The surface that this antibody covered on dihydrolipoyllysine succinyltransferase was a patchwork of short strands and loops, rich in glutamates with a few lysines among them. Our binder was an Fv, one heavy and one light variable domain. Every structure and outcome here was computed, and nothing was measured in an assay.

Here is the target: MSVEIKVPKISEEGKSGVIIRWYRNEGDQVKEGEEICEVMIEKTTLRITAPSSGTLKIVKKDNDEIEEEEVIGFIES

And here is the starting binder: VH: EVQLLESGGGLVQPGGSLRLSCAASGLNFDGYKMTWVRQAPGKGLEWVSGILPAVDKTYYADSVKGRFTISRDNSKNTLYLQMNSLRAEDTAVYYCAKLIRISRNGGYWGQGTLVTVSS VL: DIQMTQSPSSLSASVGDRVTITCRSSQGISNYLAWYQQKPEKAPQSLIYAASNLASGVPSRFSGSGSGTDFTLTISNLQPEDFATYYCQQSESSPPTFGGGTKVEIK

Predicted complex (target, then binder):
Amino acid sequence: MSVEIKVPKISEEGKSGVIIRWYRNEGDQVKEGEEICEVMIEKTTLRITAPSSGTLKIVKKDNDEIEEEEVIGFIES
Amino acid sequence: EVQLLESGGGLVQPGGSLRLSCAASGLNFDGYKMTWVRQAPGKGLEWVSGILPAVDKTYYADSVKGRFTISRDNSKNTLYLQMNSLRAEDTAVYYCAKLIRISRNGGYWGQGTLVTVSS
Amino acid sequence: DIQMTQSPSSLSASVGDRVTITCRSSQGISNYLAWYQQKPEKAPQSLIYAASNLASGVPSRFSGSGSGTDFTLTISNLQPEDFATYYCQQSESSPPTFGGGTKVEIK
């Protein structure tokens, strides 16, 4: 089972941003609701929580460019 | 409707400088990474520079690094490219653009402004 | 930088033809690939985002496919307004890079 980790939509679709940092590493076990990543969209900093429990798979790394609603990783169980 | 309008192109000698402007309307300029893309006569598209909404995050092609400076003024919805130490190979139409990344919110281009650098 | 190799560089076709343009990246880019159309003396316009999704207002005779490193733009039932130059662009990593272009000409 694979659940997408998406950049939140904070306003209009498609605003640009960056990953500030991941709080967890590739392959870590995470629990639903655990804060796992920090991003900046426009000028707003957001903390992203795990959408489910499982194994973290990172797609976009620290300092990578992102957009709202972009998939940045997965939780696999 | 999205409109991007470049200005500031012209004829300049090698070693000279020009400043390009791009006036934006009909998009969330404040929230978008904006870019300059150039096209030399009869050639393909070449990305030149980009700037994220936070104005301290800028990116440059190696060919222009140290010579060109991208900036933005969000209060005026305007993107800038300061071009210094111009060379003949910088001759191109310069487009202001929001490129496609992964979503449909991209692919907005201006009409371009011609920069000619001749010795 | 990720290099994008586009082929052919040009092709000649007749109205009604089916044409295929390919784009290959030097490394995996998932589906971070866009296609643009550029007519003479005009700015590029969006055709395809995320490898296979049509941009707004683009006719259904355009289609994109591929993932990873190999991508294809197909134009079925070629129309007079489709004679243009086509560019692929990757956005998986900075800097974004373009293919060399494919000029589609009337036979």
């Amino acid at each position: 089972m694979s659940v997408e980790i998406k950049v939140p939509k904070i306003s209009e679709e498609g605003k640009s941003g960056v990953i500030i940092r991941w709080y967890r590493n590739e392959g870590d076990q995470v629990k639903e609701g655990e804060e796992i990543c920090e991003v900046m969209i426009e000028k707003t900093t957001l903390r992203i929580t795990a959408p489910s429990s499982g194994t973290l798979k990172i797609v976009k790394k620290d300092n990578d460019e992102i957009e709202e609603e972009e998939v940045i990783g997965f939780i696999e169980s | 409707e999205v409109q991007l309008l470049e200005s500031g192109g012209g004829l300049v000698q090698p070693g000279g400088s020009l400043r390009l402007s791009c006036a934006a309307s009909g998009l969330n300029f404040d929230g978008y990474k904006m870019t300059w893309v150039r096209q030399a006569p009869g050639k393909g598209l070449e990305w030149v520079s980009g700037i994220l909404p936070a104005v301290d995050k800028t990116y440059y092609a190696d060919s222009v690094k140290g010579r060109f400076t991208i900036s933005r003024d969000n209060s005026k919805n305007t993107l800038y490219l300061q071009m210094n130490s111009l060379r003949a190979e910088d001759t191109a139409v310069y487009y202001c653009a929001k490129l496609i990344r992964i979503s449909r919110n991209g692919g907005y281009w201006g009409q371009g402004t011609l920069v000619t650098v001749s010795s | 930088d990720i290099q994008m190799t586009q082929s052919p560089s040009s092709l000649s076709a007749s109205v009604g033809d089916r044409v295929t343009i390919t784009c290959r990246s030097s490394q995996g880019i998932s589906n971070y690939l866009a296609w643009y159309q550029q007519k003479p003396e005009k700015a590029p316009q969006s055709l395809i985002y995320a490898a296979s999704n049509l941009a707004s207002g683009v006719p259904s005779r355009f289609s994109g496919s591929g993932s990873g490193t190999d991508f294809t733009l197909t134009i079925s039932n070629l129309q007079p307004e489709d004679f243009a130059t086509y560019y692929c662009q990757q956005s998986e990593s900075s800097p974004p890079t373009f293919g060399g272009g494919t000029k589609v000409e009337i036979k």

Numbering runs sequentially along each chain. I will label binder residues heavy or light, so unlabelled residues are the target's. At the start, heavy G31 and heavy K33 hydrogen-bonded to S16, heavy R101 lay along E65, I66 and E67, and the light chain met K60, E65 and E70. Each trial modified the current lead, initially this starting binder.

We began with heavy P to L at position 53 and heavy A to K at position 54. This binder was predicted to underperform the current lead. The proline had rested on S16, whereas the leucine found no stable partner. The lysine reached M40, where the alanine had only grazed E42. Heavy G31 also lost its backbone bond to S16, so the pair may have unsettled the neighbouring loop.

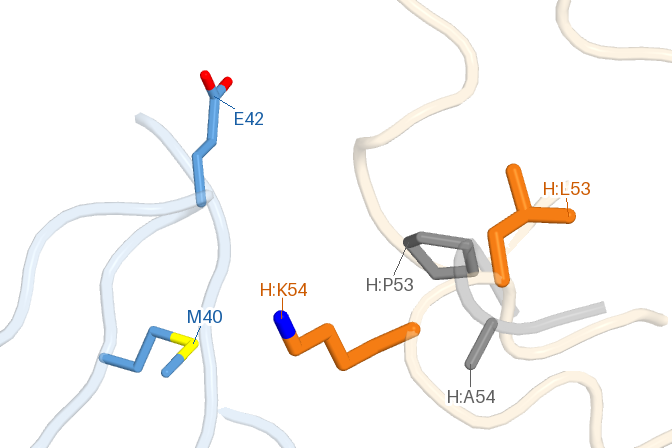
Heavy P to L at 53 and A to K at 54 near M40 and E42, with the old binder overlaid on the new pose, old side chains gray, new ones orange and target residues blue. Here and below, any dashes link polar atoms that lie close in one sampled model; the discussion ignores those that don't recur across predictions.

Next came heavy N to T at position 28. Computationally, it bound comparably to the current lead. The asparagine had made no lasting contact and the threonine merely brushed K15, as one might expect at the rim of an interface. We kept the starting binder.

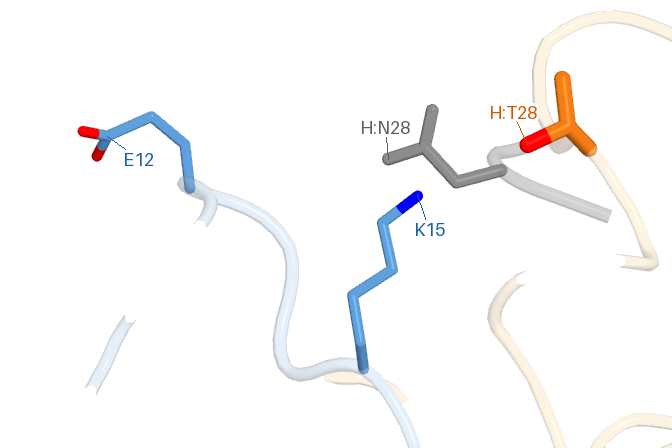
Heavy N to T at position 28, with target E12 and K15.

For heavy G to P at position 31 with heavy R to F at position 101, predicted affinity was severely compromised. The complex could not be placed reliably, so I have no new contacts to describe. Proline restricts the backbone where glycine had bonded to S16, and phenylalanine cannot replace the arginine's salt bridges to E65 and E70. Either could have been responsible.

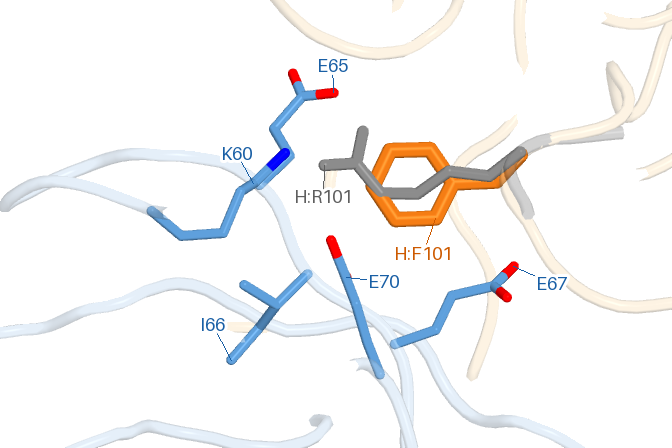
Heavy R to F at position 101, with target K60, E65, I66, E67 and E70.

With heavy N to D at position 28 and light E to Y at position 92, the target was expected to find an essentially unchanged partner. The aspartate gained a salt bridge to K15 but sat near the like-charged E42. The tyrosine kept the backbone bond to K60 while giving up the glutamate's salt bridge, and heavy K98 lost its bridge to E67. Gains and losses may have cancelled, and neither substitution was kept.

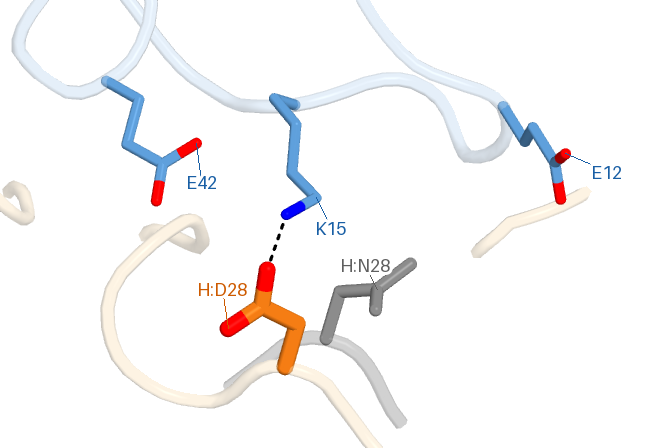
Heavy N to D at position 28, with target E12, K15 and E42.

With heavy R to M at position 101 alone, the modelled binder gripped the target far worse, and its pose became uncertain. Methionine is long and flexible but uncharged, which suggested that reach alone was not enough between E65 and E70.

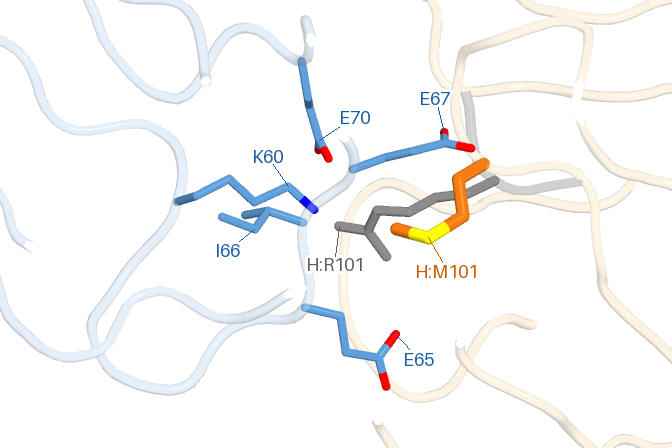
Heavy R to M at position 101, with target K60, E65, I66, E67 and E70.

We then looked at heavy R to L at position 101 with heavy S to L at position 103. The predicted call was sharply reduced binding, again without a trustworthy pose. Leucines could supply neither the arginine's charge nor the serine's side-chain hydrogen bond to E67. The arginine's loss might have sufficed, so this said little about the serine.

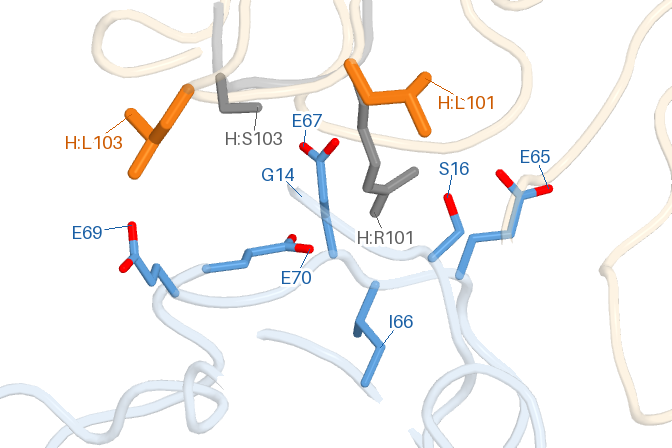
Heavy R to L at 101 and S to L at 103, with target residues including E65, I66, E67 and E70.

The binder with heavy N to K at position 105 and light E to S at position 92 was predicted to outbind the current lead, and replaced it. The asparagine had bonded to the backbone of E13; the lysine bonded to that of E12 while still lying against E13. The serine kept the backbone bond to K60 without the salt bridge. Both substitutions made the binder more positive, which plausibly suited this acidic surface, but I cannot divide the credit.

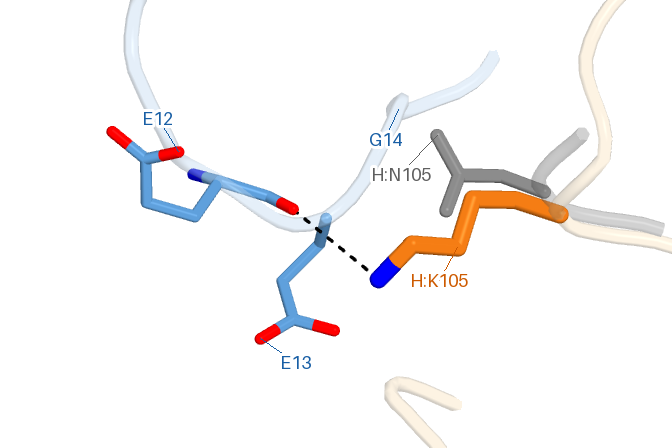
Heavy N to K at position 105, with target E12, E13 and G14.

Computationally, the binder carrying heavy Y to H at position 32 bound favorably compared with that new lead, and we carried it forward. Both rings sat against E13 and K15, but the tyrosine had bonded to the backbone of E13, whereas the histidine bonded to its side chain. Nearby, heavy P53 and heavy D56 engaged K43. The smaller polar ring may have let these loops settle more comfortably.

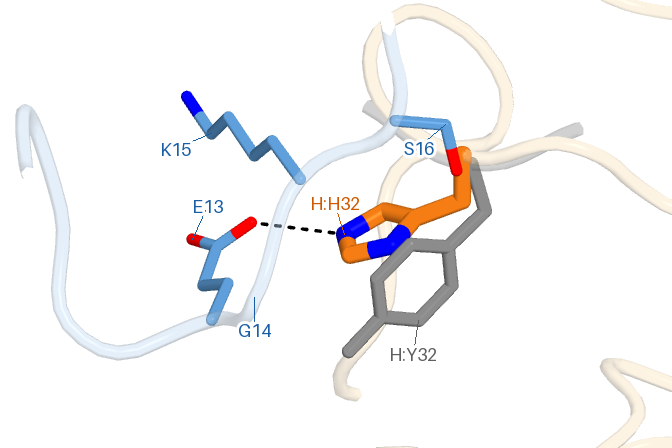
Heavy Y to H at position 32, with target E13, G14, K15 and S16.

For heavy K to M at position 33, predicted affinity fell a long way. Methionine still touched E65, but the lysine's salt bridge to it and backbone bond to S16 were gone, as were the bonds from heavy P53 and heavy D56 to K43. I would infer that the charge helped to hold the whole region in place.

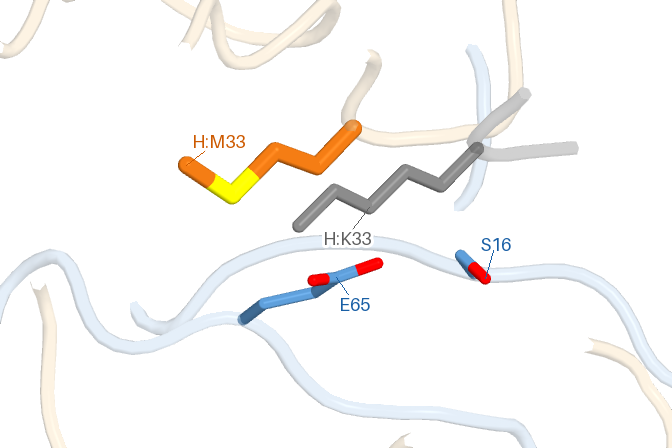
Heavy K to M at position 33, with target S16 and E65.

Given heavy G to D at position 31, the target was expected to find a much looser partner. The aspartate formed a salt bridge with K15, but also approached the negative E13 and E42. The glycine's backbone bond to S16 disappeared, along with the bond from heavy H32 to E13. Repulsion and crowding probably outweighed the new bridge.

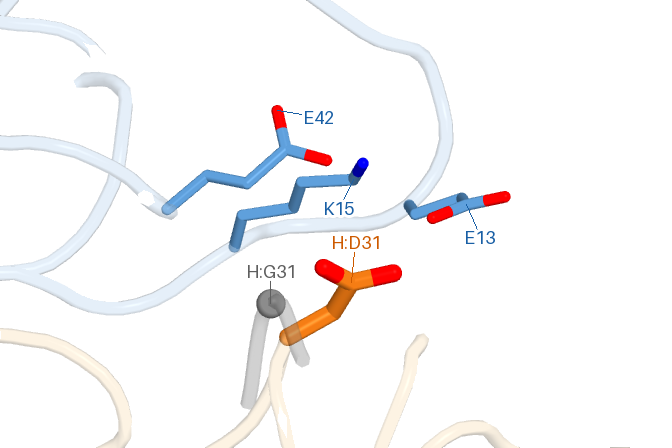
Heavy G to D at position 31, with target E13, K15 and E42.

With heavy N to T at position 28 and heavy K to R at position 57, the modelled binder gripped the target better, and it became the current lead. The lysine had made no consistent contact, while the arginine hydrogen-bonded to the backbone of N63. Heavy K105 also gained a salt bridge to E12. The threonine only skimmed E13 and E42 and had been neutral earlier, so I suspect the arginine, although it was never tried alone.

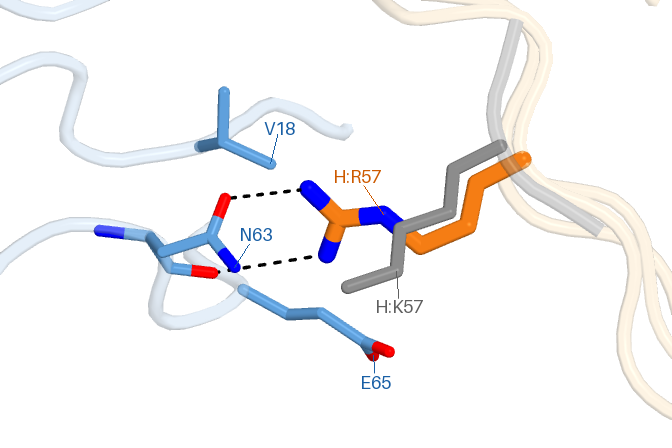
Heavy K to R at position 57, with target V18, N63 and E65.

We looked next at light Y to Q at position 32, and the prediction was reduced binding. The tyrosine had lain against K60 and E70 and hydrogen-bonded to E70; glutamine offered just a bond to K60. Heavy R101 lost its packing against E70, and heavy S103 its backbone bond to E67, so the ring may also have braced that heavy-chain loop.

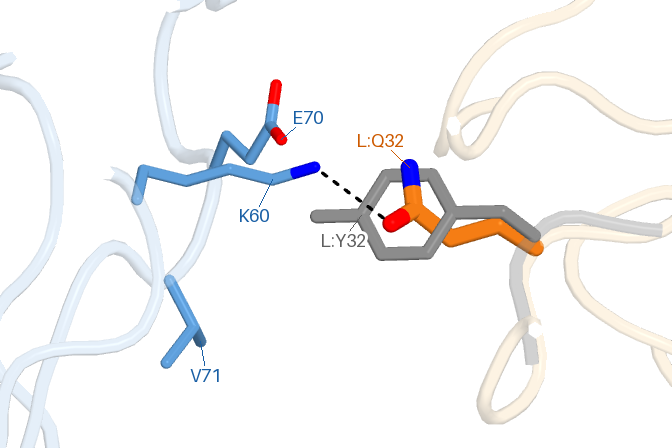
Light Y to Q at position 32, with target K60, E70 and V71.

The binder with heavy P to E at position 53 and heavy I to Y at position 102 was predicted to underperform the current lead. The glutamate made a salt bridge with K43, which the proline had hardly reached. The tyrosine, however, touched only E70, where isoleucine had spanned E67 and E70, and the same neighbouring contacts were lost as in the previous trial. The ring may have been too bulky, though losing the proline could also have mattered.

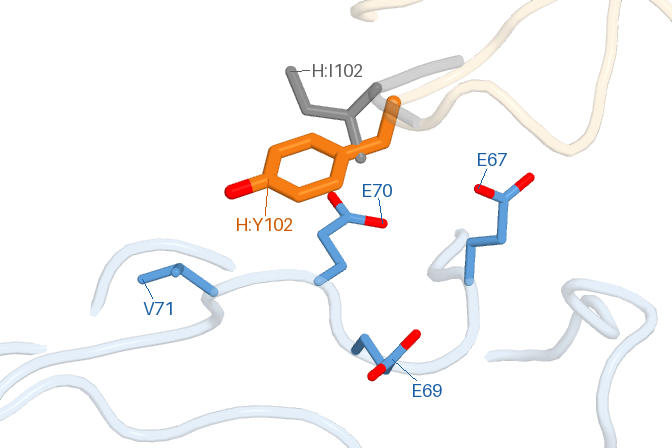
Heavy I to Y at position 102, with target E67, E69, E70 and V71.

Computationally, the binder carrying heavy G to V at position 31 bound unfavorably compared with the current lead. Valine preserved the backbone bond to S16 and added contact with K15 and E42, yet heavy H32 lost its bond to E13 and heavy K105 its bridge to E12. Even an uncharged side chain seemed to crowd this spot, though at less cost than aspartate.

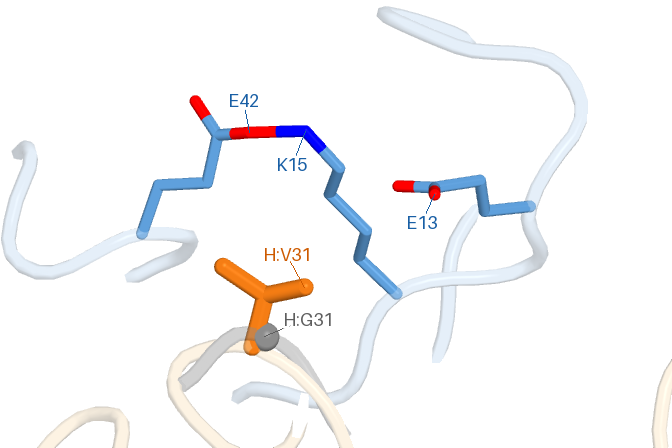
Heavy G to V at position 31, with target E13, K15 and E42.

For heavy R to K at position 101 with light S to Y at position 92, predicted affinity was about unaltered, and the lead stayed. Lysine retained the arginine's salt bridge to E70 and its bond to the backbone of E65. The tyrosine's backbone bonded to K60, which the serine by then scarcely touched. Set beside the uncharged replacements, this pointed to positive charge as the requirement at heavy position 101.

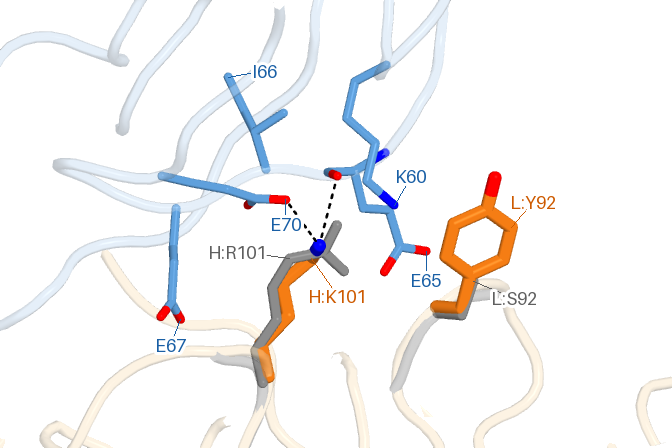
Heavy R to K at 101 and light S to Y at 92, with target K60, E65, I66, E67 and E70.

With heavy L to F at position 52 and heavy K to L at position 105, the target was expected to find a far looser partner. Phenylalanine extended the old leucine's contacts from S16 and E65 to G17 and V18. At position 105, leucine stayed against E13 and G14 but lost the lysine's salt bridge and hydrogen bond to E12. That loss was a plausible cause, although the larger ring may have contributed.

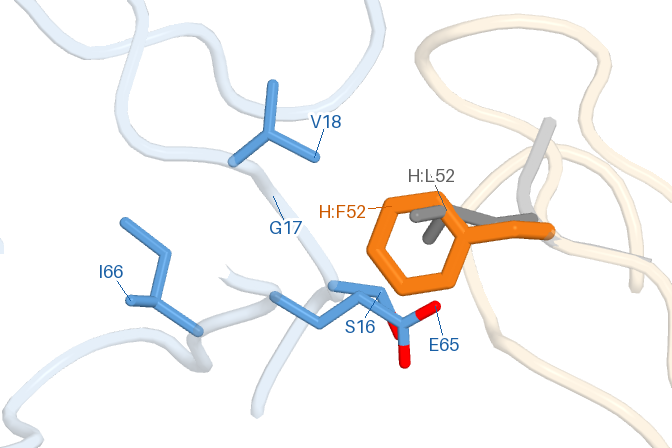
Heavy L to F at position 52, with target S16, G17, V18, E65 and I66.

With heavy G to T at position 31 and heavy H to L at position 32, the modelled grip was far worse. Threonine kept the backbone bond to S16 and added a hydrogen bond to K15. Leucine lay against E13 and K15 as histidine had, but could not hydrogen-bond to E13. Crowding at the first position and lost polarity at the second may both have counted.

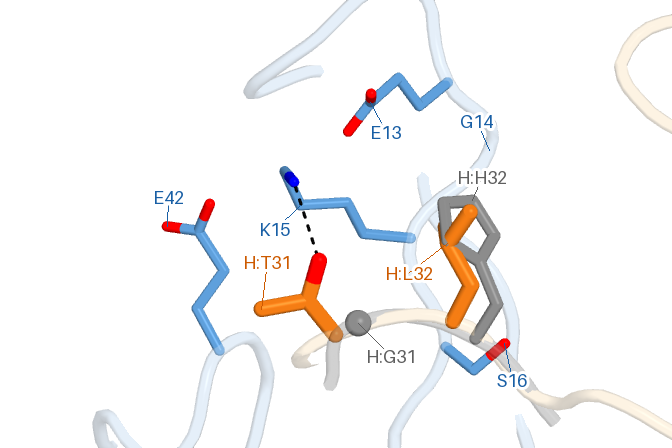
Heavy G to T at 31 and H to L at 32, with target E13, G14, K15, S16 and E42.

We also looked at heavy T to R at position 28 with heavy H to K at position 32, and the predicted call was greatly reduced binding. The arginine, like the threonine, stayed peripheral. The lysine traded the histidine's hydrogen bond for a salt bridge to E13, but brought its charge close to K15, while heavy R57 let go of N63. A full positive charge may have been a poor fit between an acid and a base.

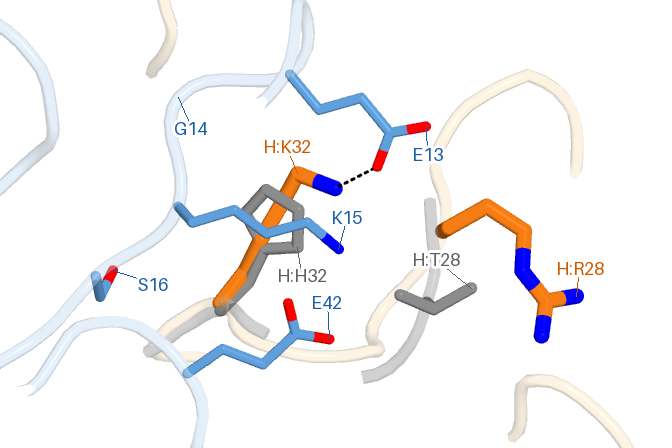
Heavy T to R at 28 and H to K at 32, with target E13, G14, K15, S16 and E42.

The best design overall therefore carried heavy N to T at position 28, Y to H at 32, K to R at 57 and N to K at 105, plus light E to S at 92. It was predicted to bind far better than the start, with a confidently modelled interface.

Here is its sequence: VH: EVQLLESGGGLVQPGGSLRLSCAASGLTFDGHKMTWVRQAPGKGLEWVSGILPAVDRTYYADSVKGRFTISRDNSKNTLYLQMNSLRAEDTAVYYCAKLIRISRKGGYWGQGTLVTVSS VL: DIQMTQSPSSLSASVGDRVTITCRSSQGISNYLAWYQQKPEKAPQSLIYAASNLASGVPSRFSGSGSGTDFTLTISNLQPEDFATYYCQQSSSSPPTFGGGTKVEIK

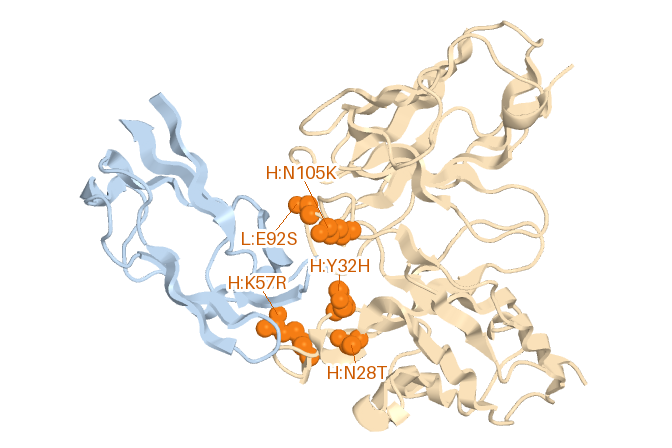
The whole final complex, with the target pale blue, the binder pale orange and side chains differing from the start as orange spheres.

So what did this target want? The predictions favored positive side chains facing its glutamates: lysine at heavy 33 for E65, arginine or lysine at heavy 101 for E70 and, less certainly, lysine at heavy 105 for E12. They favored glycine at heavy 31 against S16, histidine at heavy 32 between E13 and K15, and tyrosine at light 32 across K60 and E70. Arginine at heavy 57 probably helped by reaching N63, while heavy 28 and light 92 looked tolerant. They argued against hydrophobic replacements for the charged anchors, against the side chains tried at heavy 31, and against adding a salt bridge at the expense of the contacts around it.